Shaping a nanobody against FlgA

A lone phenylalanine is the only aromatic residue in a patch of FlgA, the flagellar basal body P-ring formation protein, here from Roseobacteraceae. The patch consists largely of loops and is rich in glycine, alanine, glutamine and aspartate. The binder facing it is a nanobody. Every structure and every shift in binding described here comes from computation, not from measurement.

Target sequence: MIWRALLFLCLAYPAGAETIVAARTIRAHAIILPTDVTLSTAQMANGFGQAADVVGQEARVVLYAGRPILIDDIGPPAIVTRNQLVRVVFQGAGLSIATEARALERGAAGDRIRIMNLSSRATLFGQIQDDGTIKVHR

Starting nanobody: DVQLVESGGGLVQPGGSLRLSCAASESFFRLYVWAWYRQGPGEQRELVAVIGPSGSTNYADSVKGRFTISRDNAKNMVYLLMSNLRPEDTAVYYCNRNPRDPWGQGTQVTVSS

Residues are numbered sequentially along each chain, without an antibody numbering scheme. CDR1, CDR2 and CDR3 are the nanobody's binding loops. Each step makes one or more substitutions in the template, the best design so far, and is judged against it.

The first step, Pro53Arg in CDR2, is predicted to strengthen binding. The proline simply rests against target Asp53. The arginine hydrogen-bonds to that aspartate through its main chain, bonds to the backbone of target Ala52 and lies along target Gln57. Proline has no backbone NH to donate, so arginine's donors and longer reach probably suit this polar spot better, even though binder Ser56 loses its bonds to the aspartate. Arg53 enters the template.

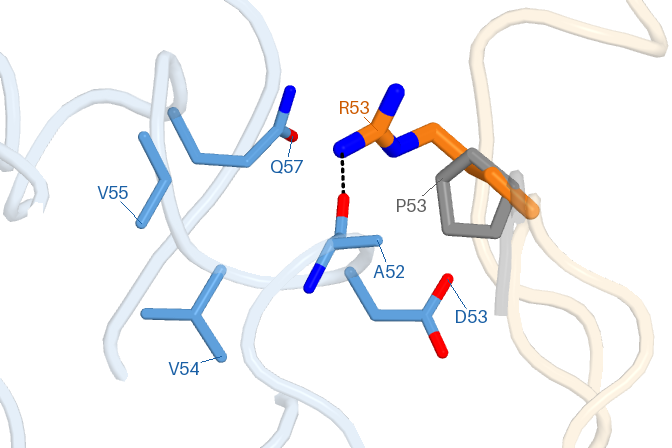
Pro53Arg near target Ala52, Asp53 and Gln57, with the old side chain gray, the new one orange and target residues blue. These views use one predicted model apiece and draw its polar contacts as dashes; the discussion ignores those that don't recur across predictions.

Phe28Thr in CDR1 is predicted to be neutral. The phenylalanine covers target Ala109, Gly110, Gln127 and Gln129, whereas the smaller threonine keeps only the alanine and glycine. Either the glutamine contacts add little, or gains elsewhere, such as binder Val33 meeting target Ile71, make up for them. The template keeps Phe28.

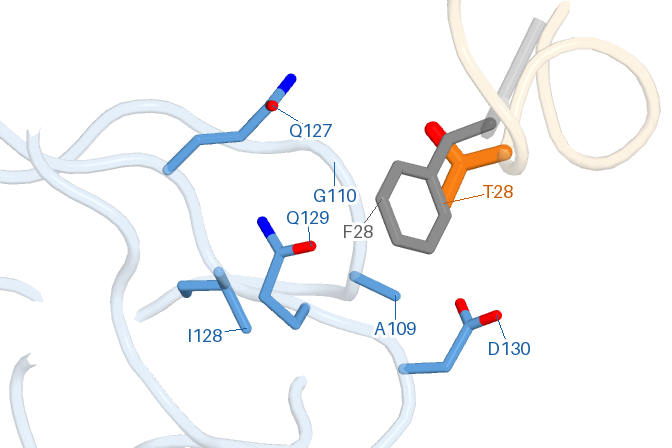
Phe28Thr beside target Ala109, Gly110, Gln127 and Gln129.

With Tyr59Val in CDR2, predicted binding is about the same. Tyrosine and valine both merely graze target Ala45, so the ring appears to have little direct role at the interface. The substitution is not carried forward.

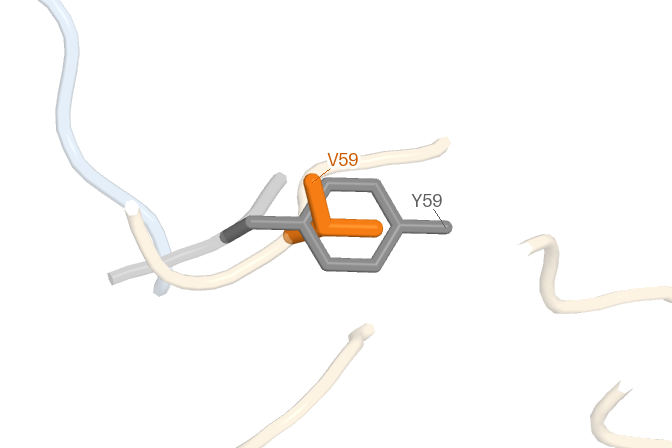
Tyr59Val, with no target residue near enough to be drawn.

Ser54Gly, also in CDR2, brings a large predicted loss. Serine holds target Asp53 with both its backbone and its hydroxyl. Glycine makes backbone bonds to target Gln50 and Asp53 but has no side chain to offer, and neighboring binder Arg53 lets go of target Ala52. The missing hydroxyl, a good partner for a carboxylate, is a likely cause, perhaps along with a floppier loop. Ser54 stays.

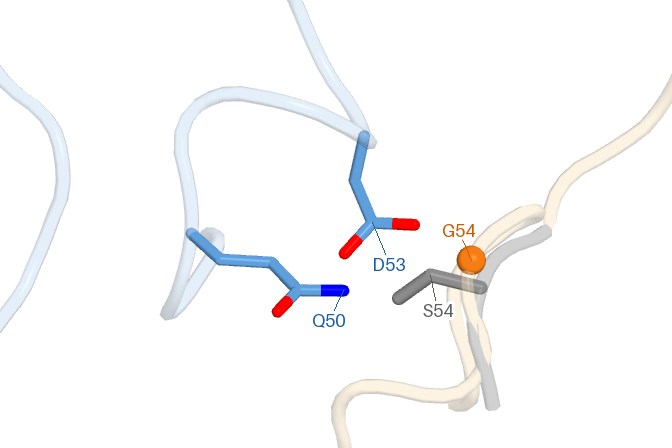
Ser54Gly beside target Gln50 and Asp53.

In CDR3, Pro99Ser is predicted to be beneficial. Proline's packing against target Asp72 gives way to a hydrogen bond from serine to target Asp111. The backbone of binder Asn98 now bonds to target Arg60, binder Lys64 bonds to target Gln43, and binder Val33 settles against target Ile71. Removing the rigid ring may let the loop fit better, so the benefit need not come from the hydroxyl alone. Ser99 joins Arg53 in the template.

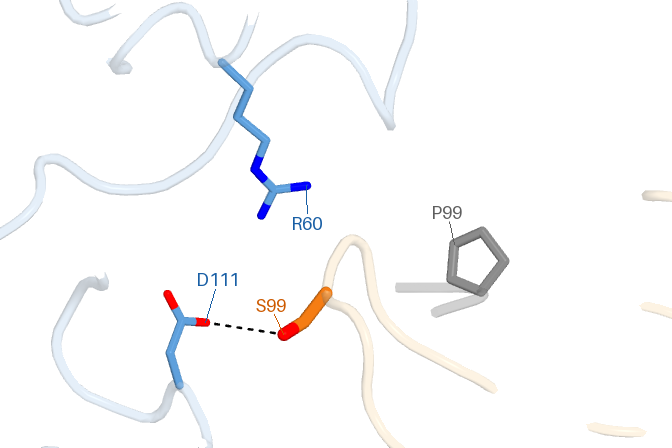
Pro99Ser near target Arg60 and Asp111, with the old binder laid onto the new pose.

Arg53Thr in CDR2 and Arg97Val in CDR3 are together predicted to weaken binding. Threonine keeps the main-chain bond to target Asp53 but no longer engages target Ala52 or Gln57. Valine cannot replace the bond from Arg97 to the backbone of target Gly110 and finds no lasting partner, while binder Arg100 ends up near the like-charged target Arg60. Both substitutions remove contacts, so neither can be singled out, and both arginines remain.

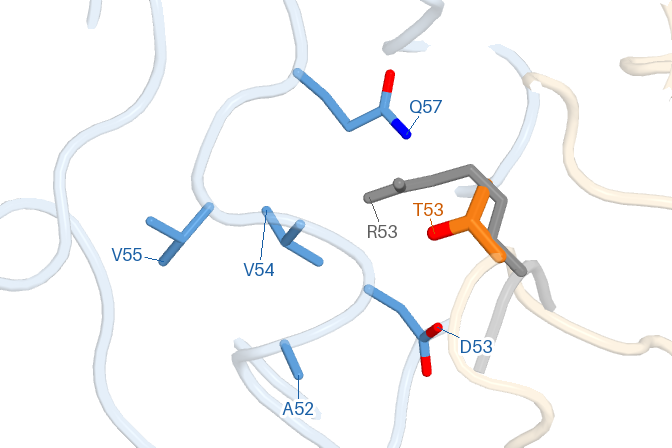
Arg53Thr near target Ala52, Asp53 and Gln57.

Asn98Gly in CDR3 is predicted to be harmless. The asparagine bonds to the backbones of target Ile71 and Ile74 and, through its own backbone, to target Arg60. Glycine gives these up and only brushes the surface. However, binder Ser99 switches its hydrogen bonding from target Asp111 to Asp72, which may offset the loss. The template is unchanged.

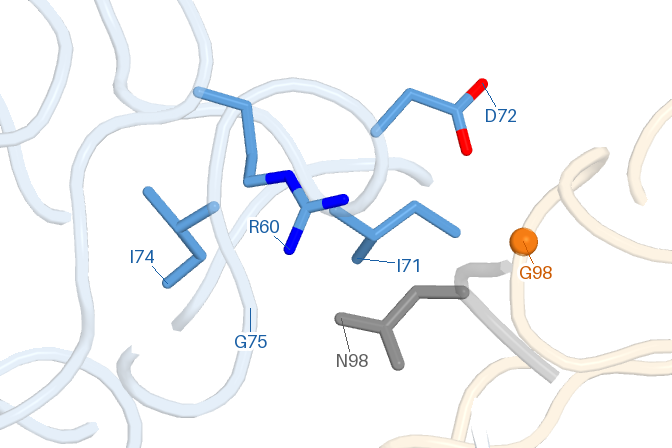
Asn98Gly among target Arg60, Ile71, Asp72 and Ile74.

Pairing Ser56Ala in CDR2 with Asn98Gly leaves predicted binding essentially level. Alanine sits against target Gln50 just as serine does, suggesting that this hydroxyl is dispensable in the current template. Gly98 again sheds the asparagine's bonds, and binder Ser99 again turns to target Asp72. Neither substitution is adopted at this step.

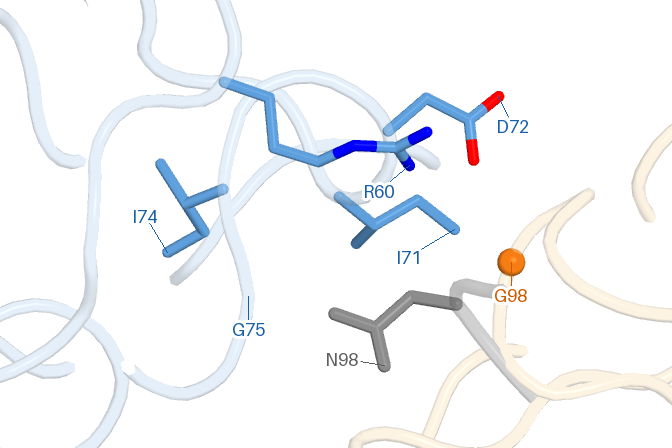
Asn98Gly in the paired step, with target Arg60, Ile71, Asp72 and Ile74.

Val33Leu in CDR1 gives neither a predicted gain nor a loss. Both side chains nestle against target Ile71 and Phe48, the site's lone aromatic. Binder Leu47 gains contact with that isoleucine, while binder Ser99 loses its bond to target Asp111. This hydrophobic patch seems to accept an extra carbon without rewarding it, and Val33 stays.

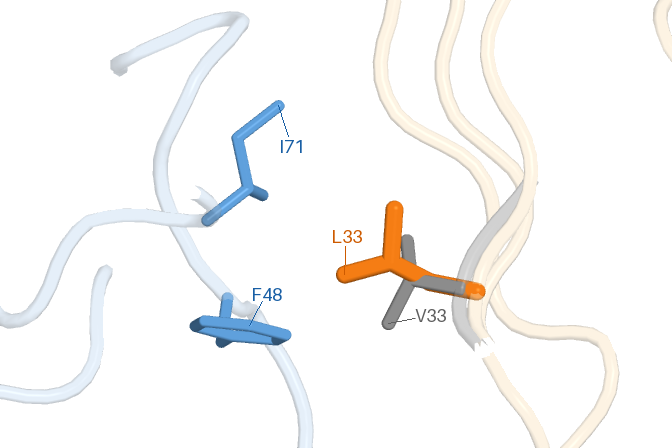
Val33Leu against target Phe48 and Ile71.

Leu31Val, in the same loop, is predicted to be deleterious. Leucine lightly touches target Pro76 and Ala109, and valine skims only the proline. So small a change in contacts does not explain the result. The template retains Leu31.

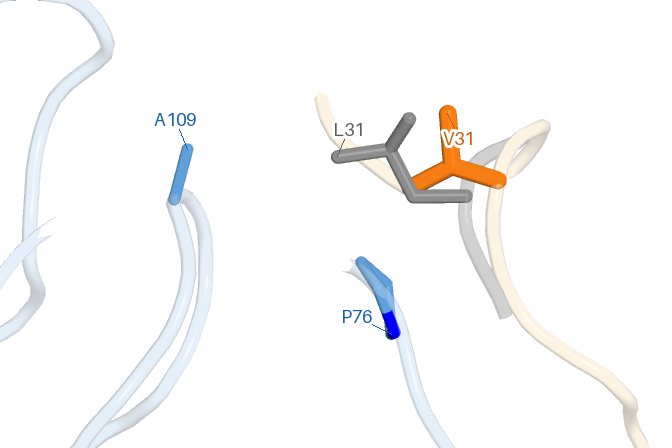
Leu31Val near target Pro76 and Ala109.

With Phe28Leu, predicted binding is weaker. In this template the ring spans target Ala109, Gly110, Gln127, Gln129 and Asp130, of which leucine keeps only Ala109 and Asp130. Binder Lys64, Arg97 and Ser99 also lose hydrogen bonds. Size alone is an unlikely explanation, because the smaller threonine is tolerated in an earlier template. Threonine keeps contact with target Gly110 and leucine does not, which may be the relevant difference. Leucine is set aside.

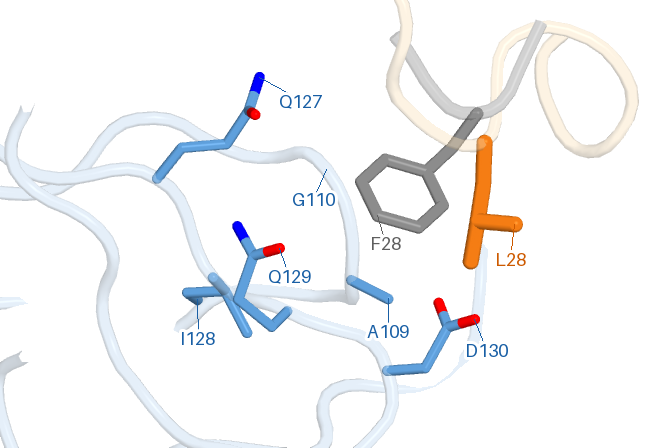
Phe28Leu beside target Ala109, Gly110, Gln127, Gln129 and Asp130.

Phe28His and Ser56Ala together yield a predicted gain. Histidine keeps a flat ring against target Ala109 and Gly110 and adds a hydrogen bond to target Asp130, which a phenyl ring cannot make. Ala56 preserves the packing against target Gln50, and binder Pro102 comes to rest on target Arg112. The histidine bond is an appealing explanation, but neither substitution is tested alone, so the credit belongs to the pair. Both enter the template.

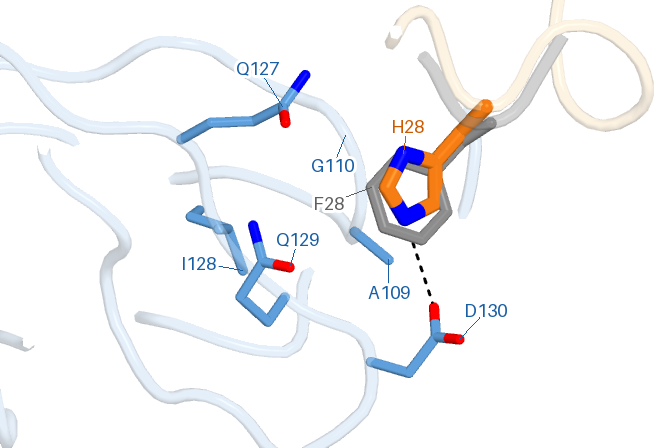
Phe28His beside target Ala109, Gly110 and Asp130.

Arg53Pro, a return to the starting residue, is predicted to be harmful. The hydrogen bonds to target Ala52 and Asp53 and the contact with target Gln57 disappear, leaving proline leaning on the aspartate. No other contacts change, which supports the view that the arginine's own interactions matter here. Arg53 is retained.

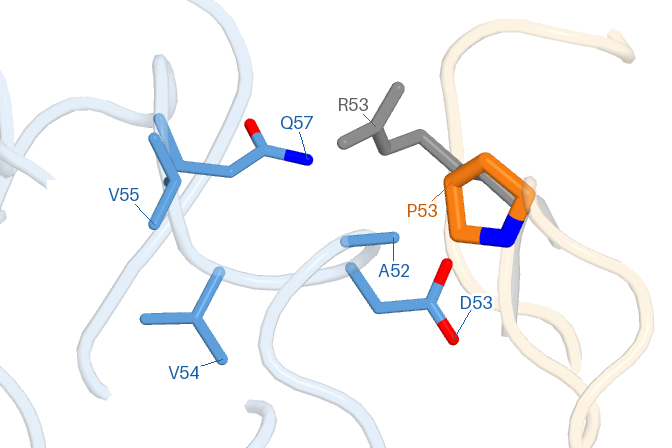
Arg53Pro near target Ala52, Asp53 and Gln57.

The combination of Tyr32Phe in CDR1 and Tyr59His in CDR2 is predicted to weaken binding. Phenylalanine still lies on target Pro76, but without the hydroxyl it loses the bonds to the backbones of target Ala109 and Asp111 and to that aspartate's side chain. Binder Asn98 and Ser99 lose bonds too, while position 59 remains at the fringe, near target Ala45. The hydroxyl is the likelier cause, though this step does not isolate it. Both tyrosines stay.

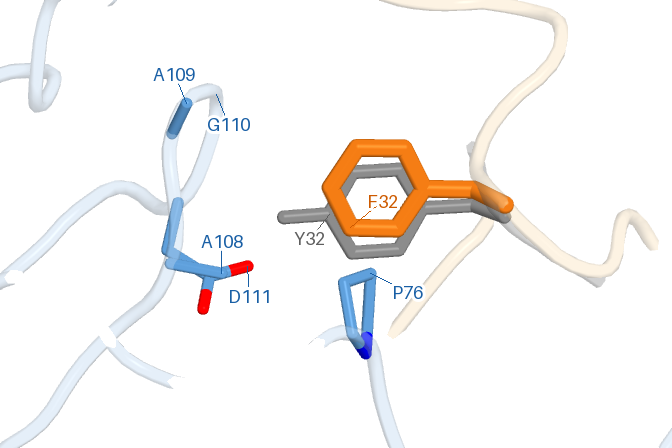
Tyr32Phe among target Pro76, Ala109 and Asp111.

Glu26Asp in CDR1 makes no appreciable difference to predicted binding. Either residue bonds to target Gln127 through its own backbone, so shortening the side chain while keeping its charge plausibly costs little. A new bond from binder Arg100 to the backbone of target Arg106 brings no evident advantage. Glu26 remains in the template.

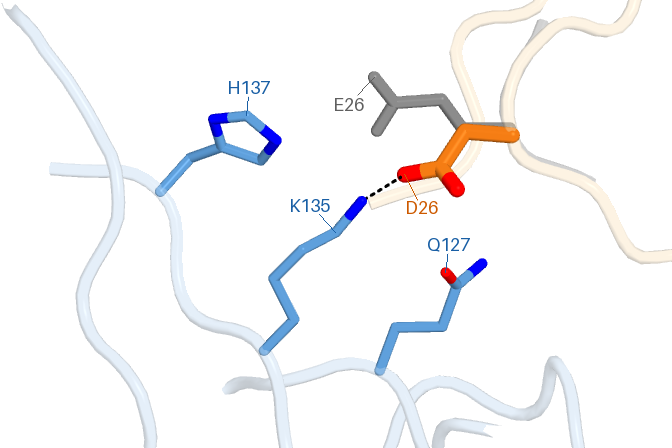
Glu26Asp near target Gln127, Lys135 and His137.

Val33Pro with Tyr59Arg is predicted to be strongly deleterious. Proline still contacts target Phe48 and Ile71, and arginine, like tyrosine, hardly reaches target Gln43 and Ala45. The losses lie elsewhere: binder Tyr32 releases the backbone of target Asp111, binder Ser99 releases its side chain, and binder Asn98 parts from target Arg60. A new salt bridge from binder Arg97 to target Asp111 does not compensate. Proline may distort the chain beside Tyr32, but a contribution from Arg59 cannot be excluded. Neither is kept.

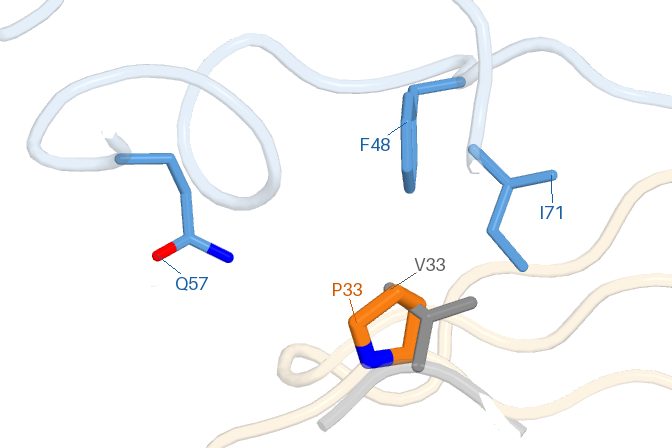
Val33Pro near target Phe48, Gln57 and Ile71.

Tyr32Ala makes predicted binding far weaker. Alanine loses both the ring's packing against target Pro76 and the hydroxyl's bonds to target Ala109 and Asp111, and it makes no stable contact of its own. The nanobody shifts on the surface: its Asp1 trades a salt bridge with target Arg112 for one with Lys135, and its His28 and Leu47 leave target Gly110 and Ala45, respectively. This suggests that the tyrosine anchors the whole pose. The template keeps it.

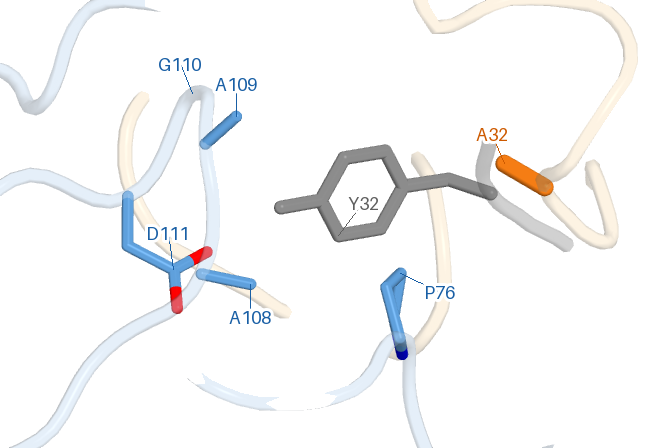
Tyr32Ala among target Pro76, Ala109, Gly110 and Asp111.

The best design overall carries Phe28His, Pro53Arg, Ser56Ala and Pro99Ser. Its predicted binding is far stronger than that of the starting nanobody, and its interface is modelled with confidence.

Final nanobody: DVQLVESGGGLVQPGGSLRLSCAASESHFRLYVWAWYRQGPGEQRELVAVIGRSGATNYADSVKGRFTISRDNAKNMVYLLMSNLRPEDTAVYYCNRNSRDPWGQGTQVTVSS

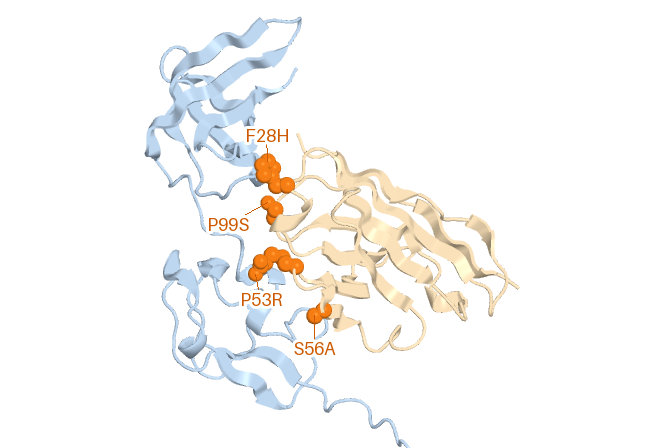
The whole final complex, with FlgA pale blue, the nanobody pale orange and the side chains that differ from the start as orange spheres.

The predictions favor a binder that offers hydrogen-bond donors to FlgA's aspartates and exposed backbone. Two nanobody positions stand out. Position 32 calls for tyrosine, with its ring on target Pro76 and its hydroxyl at target Ala109 and Asp111. Position 54 calls for serine, with its hydroxyl at target Asp53. Around these, the models prefer a long, donor-rich arginine at 53 and a small, polar serine at 99. At 28 they favor a side chain that stays against target Ala109 and Gly110, and histidine, adopted together with alanine at 56, also bonds to target Asp130. Valine or leucine at 33 covers the hydrophobic patch of target Phe48 and Ile71.

There is some predicted freedom on the binder, which tolerates aspartate at 26, valine at 59 and glycine at 98. The predictions argue against stripping the side chain from 32 or 54, and against proline at 53 or 99, leucine at 28 and valine at 31. They also disfavor three pairs whose members are not tested separately: Arg53Thr with Arg97Val, Tyr32Phe with Tyr59His and, most strongly, Val33Pro with Tyr59Arg.